# Nanobody variants against a PIN domain-containing protein from Chloroflexota

Target sequence: MMRIDVALEGVARLGVDSAPFIYYIEEHPTYLAHVAPVFLAADTAQIELVTSTITVSEVLIHPLRLGADHLRDEYLDLFLNSANLEIQSIDIDVAQRAAALRVAHNIRLPDALQIGAALHAGCTAFLTNDRQLSRVNDLRVLIVDDFDPV

Starting nanobody (numbered sequentially, not by an antibody scheme): QVQLVETGGGLVQAGGSLRLSCAASGRTSPFTGMAWFRQAPGTEREFVALIFVNGDTSYADSVKGRFVISRDNDKNMAYLQMNSLKSEDTAIYYCGASRSANAELLLSADGYLYWGQGTQVTVSS

Every structure and outcome here is a computed prediction, not an experimental measurement.

## p.Thr32Ala and p.Phe52Val

What happens when the starting nanobody, the first parent, receives p.Thr32Ala in CDR1 and p.Phe52Val in CDR2?

Result: Predicted binding is greatly reduced, and the parent stays. Its Phe52 rests against target Leu66, while its Thr32 grazes target Leu66, Ala68 and Leu71. The variant cannot be placed reliably. Shrinking both side chains may leave this nonpolar patch poorly covered.

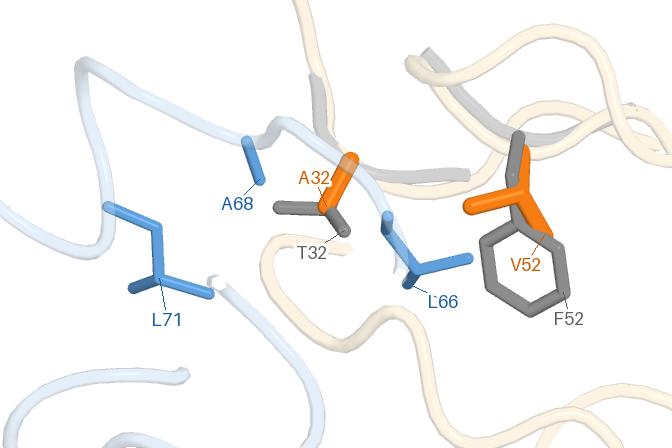
p.Thr32Ala and p.Phe52Val overlaid on the parent's pose near target Leu66, Ala68 and Leu71, with old side chains gray, new ones orange and target residues blue. Each close-up shows one of several predicted models, with close polar atoms joined by dashes; only those that persist from model to model count as bonds in the text.

## p.Asn54Asp and p.Asp110Ser

How does the parent respond to p.Asn54Asp in CDR2 with p.Asp110Ser in CDR3?

Result: Predicted binding is reduced, so neither mutation is kept. Binder position 54 lies against target Leu66 before and after, and position 110 still only brushes target Pro29. These contacts do not explain the loss, though a charge beside leucine could be unfavorable.

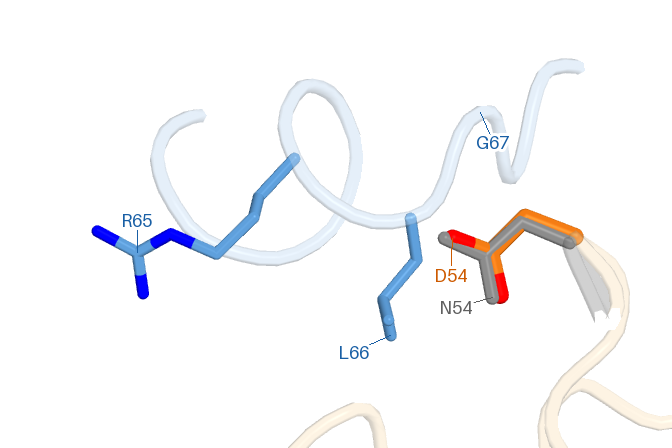
p.Asn54Asp beside target Arg65, Leu66 and Gly67.

## p.Ser29Lys and p.Asn102Tyr

What follows from p.Ser29Lys in CDR1 and p.Asn102Tyr in CDR3?

Result: Predicted binding is improved, and this variant becomes the parent. Binder Lys29 meets target His70, as serine did. Binder Asn102 only skimmed target Glu26, whereas Tyr102 sits against the target's helical residues Ile22, Glu26 and His62. The broad ring plausibly fills unused space, although the two mutations are not tested separately.

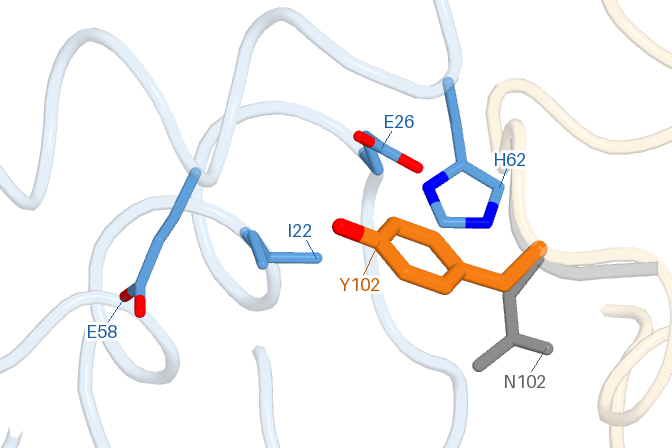
p.Asn102Tyr among target Ile22, Glu26, Glu58 and His62.

## p.Ser100Asn and p.Leu105His

What do p.Ser100Asn and p.Leu105His, both in CDR3, do?

Result: They reduce predicted binding and are dropped. Binder Ser100 hydrogen-bonds to target Glu26, but Asn100 merely grazes target Glu26 and His28. Binder Leu105's faint contact with target His28 fades with histidine, and binder Tyr102 loses its packing against Glu26. The loop may fit less snugly overall.

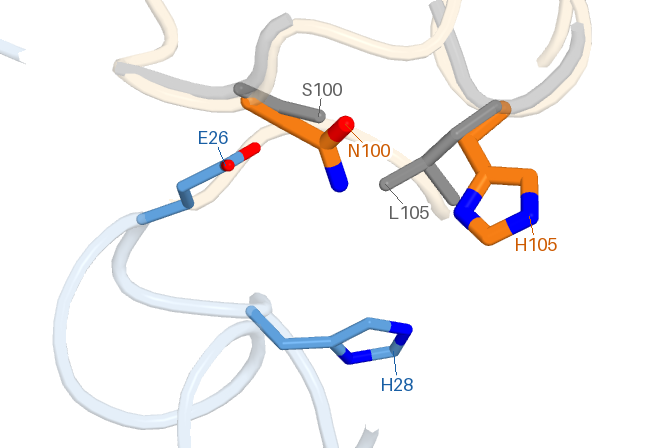
p.Ser100Asn and p.Leu105His near target Glu26 and His28.

## p.Ser100Gly and p.Tyr102Gly

How does CDR3 fare with p.Ser100Gly and p.Tyr102Gly?

Result: Predicted binding is sharply reduced, and the parent remains. No dependable complex emerges. The glycines remove both the hydroxyl that bonds to target Glu26 and the ring that covers target Ile22, Glu26 and His62. They may also make the loop too flexible.

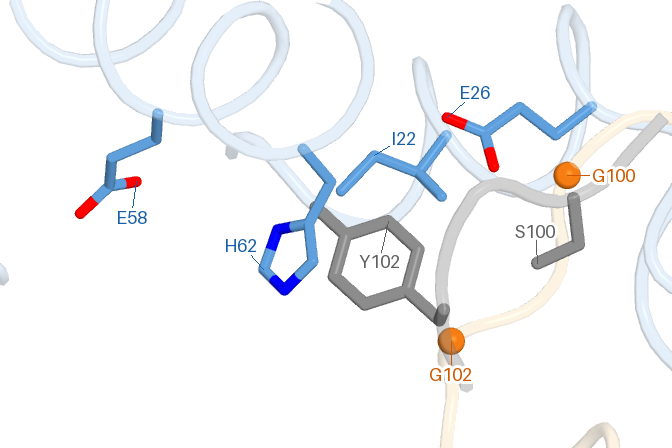
p.Tyr102Gly and p.Ser100Gly overlaid on the parent's pose by target Ile22, Glu26, Glu58 and His62.

## p.Ser100Glu and p.Tyr102Leu

What is the effect of p.Ser100Glu and p.Tyr102Leu at the same positions?

Result: With predicted binding greatly reduced, this variant is set aside. Its placement is uncertain, so new contacts cannot be read. Binder Glu100 would replace a hydrogen-bond partner of target Glu26 with a like charge, and leucine lacks tyrosine's flat face. Either could contribute.

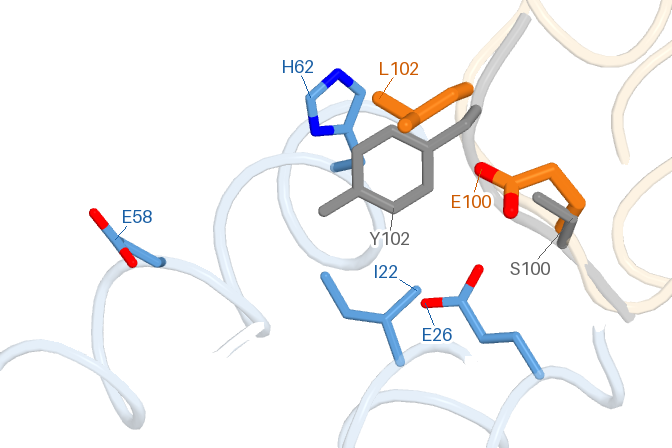
p.Tyr102Leu and p.Ser100Glu overlaid on the parent's pose by target Ile22, Glu26, Glu58 and His62.

## p.Gly111Asn and p.Tyr112Thr

What happens with p.Gly111Asn and p.Tyr112Thr, farther along CDR3?

Result: Predicted binding is much reduced, and the parent stands. The variant has no trustworthy pose, yet both original residues only brush target Pro29. Such light contacts do not account for the loss; the pair may instead support the loop's shape.

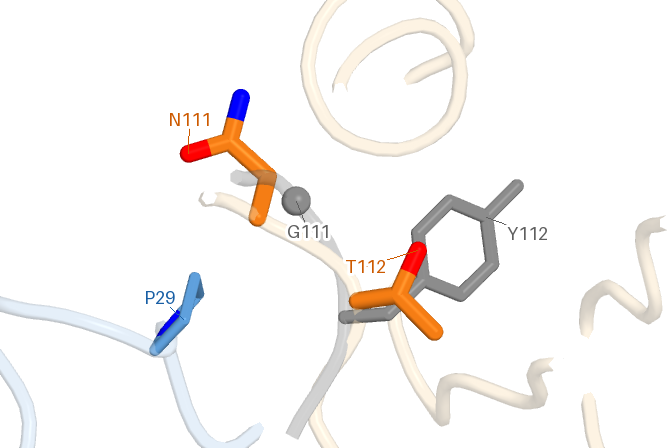
p.Gly111Asn and p.Tyr112Thr near target Pro29.

## p.Thr32Leu and p.Tyr102Asn

How does the parent respond to p.Thr32Leu in CDR1 with p.Tyr102Asn in CDR3?

Result: The pair greatly reduces predicted binding and is discarded. Binder Leu32 settles against target Ala68 and Leu71, which threonine only grazed. However, binder Asn102 gives up the ring's packing, keeping just a faint contact with target His62, and binder Ser100 loses its bond to target Glu26. Any benefit from leucine appears outweighed.

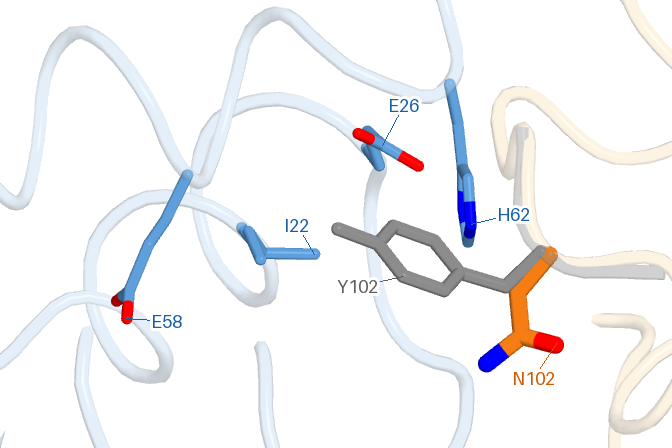
p.Tyr102Asn by target Ile22, Glu26, Glu58 and His62.

## p.Pro30Ile and p.Ser108Asp

What follows from p.Pro30Ile in CDR1 and p.Ser108Asp in CDR3?

Result: Predicted binding is improved, making this the new parent. Binder Ile30 leans on target His70, where the parent's proline has no lasting contact. Neither serine nor aspartate at binder position 108 engages the target steadily.

Nearby, binder Thr32 gains a hydrogen bond to target His70 and packing against target Leu71. Binder Lys29 leaves His70 to form a salt bridge with target Glu27. Binder Arg99 loses its own bridge to Glu27, and binder Ser100 its bond to target Glu26. Replacing rigid proline may let CDR1 seat better, but a role for Asp108 cannot be excluded.

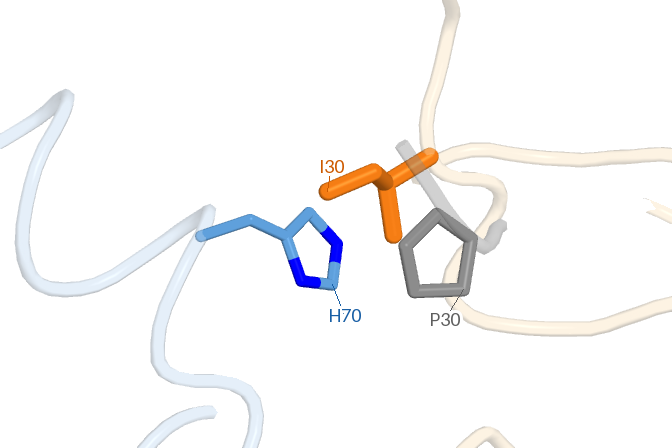
p.Pro30Ile beside target His70.

## p.Val53Gln and p.Ala101Ser

What do p.Val53Gln in CDR2 and p.Ala101Ser in CDR3 do?

Result: Predicted binding is essentially unchanged, and the parent is retained. Binder Gln53 keeps valine's contact with target Ala68 and adds hydrogen bonds to the backbone of target Leu66 and Gly67. Binder Ser101 preserves the backbone bond to target Glu26 and the contact with target His62. It adds a side-chain bond to Glu26 but loses target Pro63. The new bonds may only repay the cost of shedding water.

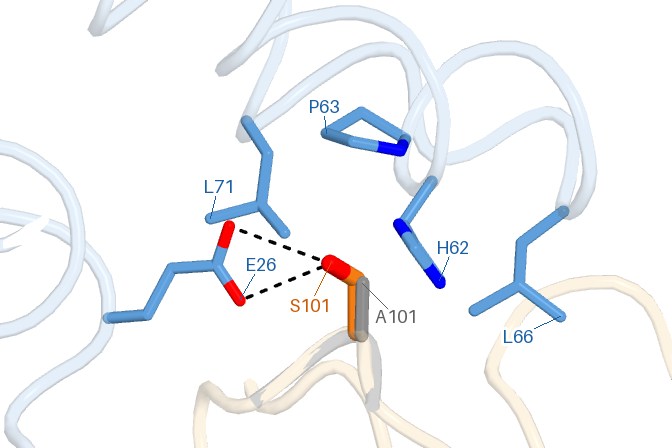
p.Ala101Ser among target Glu26, His62, Pro63, Leu66 and Leu71.

## p.Ser100Ala and p.Ala101Leu

How does CDR3 fare with p.Ser100Ala and p.Ala101Leu?

Result: Predicted binding is strongly reduced, so the parent stays. Binder Ala100 makes a backbone-to-backbone bond with target Glu26, which Ser100 now only grazes in the parent. Binder Leu101 extends beyond target His62 and Pro63 to Glu26, Leu66 and Leu71, but loses alanine's backbone bond to Glu26.

Binder Arg99 regains its bridge to target Glu27, while binder Thr32 and Tyr102 lose their packing against Leu71 and Glu26, respectively. Leucine may crowd its neighbors out of place.

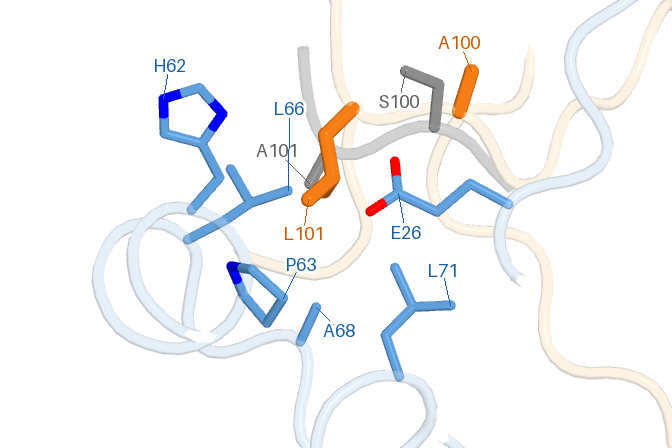
p.Ala101Leu and p.Ser100Ala among target Glu26, His62, Pro63, Leu66, Ala68 and Leu71.

## p.Asn54Ile and p.Tyr102Ser

What is the effect of p.Asn54Ile in CDR2 with p.Tyr102Ser in CDR3?

Result: The variant is dropped, its predicted binding greatly reduced and its pose unresolved. Isoleucine might seem suited to target Leu66, which binder Asn54 contacts, but serine is probably too small to replace the ring against target Ile22, Glu26 and His62. Their separate effects remain unknown.

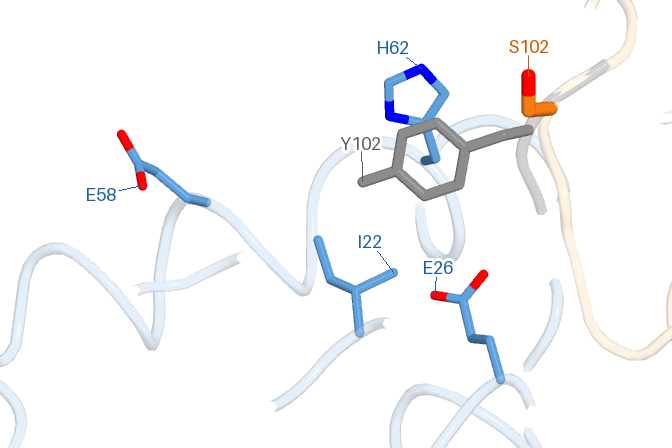
p.Tyr102Ser overlaid on the parent's pose by target Ile22, Glu26, Glu58 and His62.

## p.Tyr102Thr and p.Tyr112Phe

What happens when CDR3 receives p.Tyr102Thr and p.Tyr112Phe?

Result: Predicted binding is sharply reduced, and the parent remains. No reliable arrangement is found. Binder position 112, which skims target Pro29, loses only a hydroxyl. Position 102 loses its whole ring from against target Ile22, Glu26 and His62, making it the likelier cause.

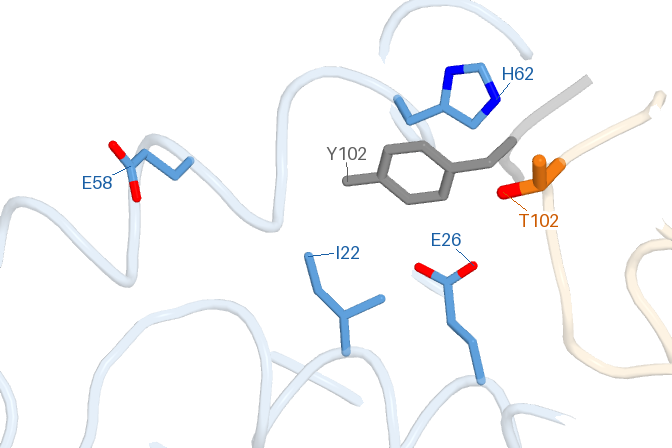
p.Tyr102Thr by target Ile22, Glu26, Glu58 and His62.

## p.Arg99Tyr and p.Tyr102Thr

What follows from p.Arg99Tyr and p.Tyr102Thr, both in CDR3?

Result: Predicted binding is greatly reduced, and neither mutation is kept. In the parent, Arg99 hydrogen-bonds to the backbone of target Ile25, lies along target Glu26 and Glu27, and forms a salt bridge with target Glu74. Tyrosine cannot supply that charge, and the variant has no credible pose. Because p.Tyr102Thr also appears in the preceding variant, with a similar outcome, arginine's own importance is unclear.

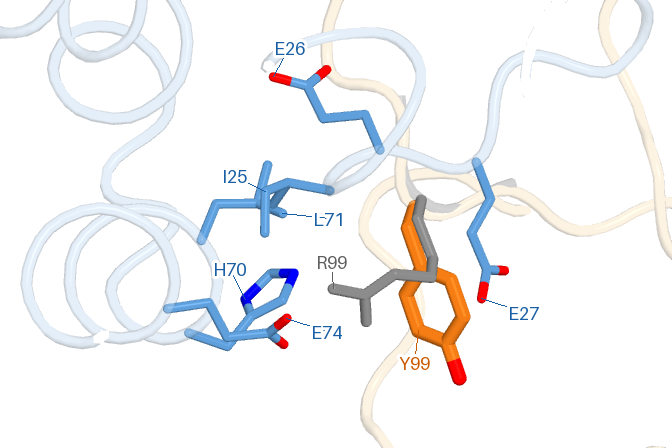
p.Arg99Tyr overlaid on the parent's pose among target Ile25, Glu26, Glu27, His70, Leu71 and Glu74.

## p.Ile30Pro and p.Tyr102Leu

How does the parent respond to p.Ile30Pro in CDR1 with p.Tyr102Leu in CDR3?

Result: Predicted binding is reduced, leaving the parent in place. Binder Leu102 retains target His62 but not Ile22 or Glu26, suggesting that leucine only partly replaces the ring.

Binder Pro30 still contacts target His70, yet the earlier pattern returns. Binder Lys29 moves from target Glu27 back to His70, and binder Thr32 loses its His70 bond and its packing on target Leu71. Binder Arg99 and Ser100 recover their bonds to target Glu27 and Glu26, respectively. Since Asp108 remains, this supports position 30 as the source of the CDR1 rearrangement.

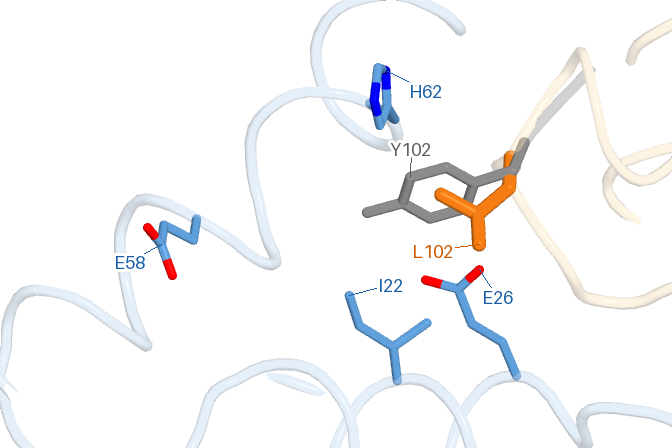
p.Tyr102Leu by target Ile22, Glu26, Glu58 and His62.

## The final design

The best design carries p.Ser29Lys, p.Pro30Ile, p.Asn102Tyr and p.Ser108Asp. Its predicted binding is greatly improved over the start, and its interface is modelled with confidence.

Final sequence: QVQLVETGGGLVQAGGSLRLSCAASGRTKIFTGMAWFRQAPGTEREFVALIFVNGDTSYADSVKGRFVISRDNDKNMAYLQMNSLKSEDTAIYYCGASRSAYAELLLDADGYLYWGQGTQVTVSS

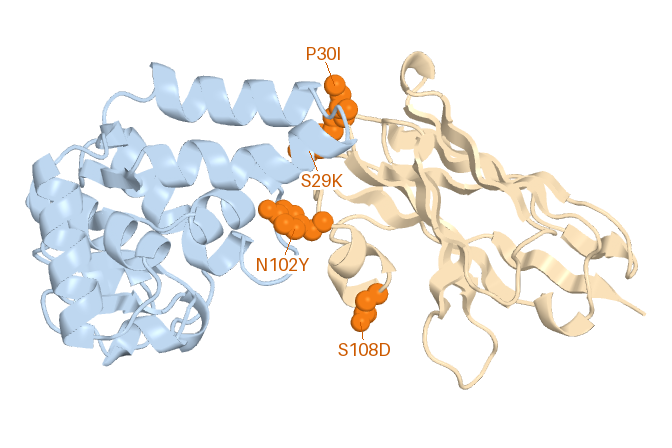
The final complex, with the target pale blue, the binder pale orange and side chains that differ from the start as orange spheres.

## What this target wants from a binder

In CDR3, the predictions favor a broad ring at binder position 102, where tyrosine covers target Ile22, Glu26 and His62. Every variant replacing it fares worse, though always alongside another mutation. Position 101 appears to need a small residue, alanine or serine, whose backbone can bond to target Glu26.

The favored design meets the target's acidic residues with positive charges: binder Arg99 with Glu74, and binder Lys29 with Glu27. Binder Tyr114 also hydrogen-bonds to Glu27, while binder Leu113 rests on target Pro29.

Around target His70 and Leu71, the predictions favor nonpolar Ile30 and hydrogen-bonding Thr32 in CDR1. In CDR2, Phe52 and Asn54 cover target Leu66, and either valine or glutamine at 53 meets target Ala68.

Judging from paired mutations, the predictions argue against bulk at binder position 101, proline at 30, negative charge at 54 or 100, shrinking 32 and 52 together, and replacing Gly111 and Tyr112 together. Extra contacts alone do not guarantee better predicted binding.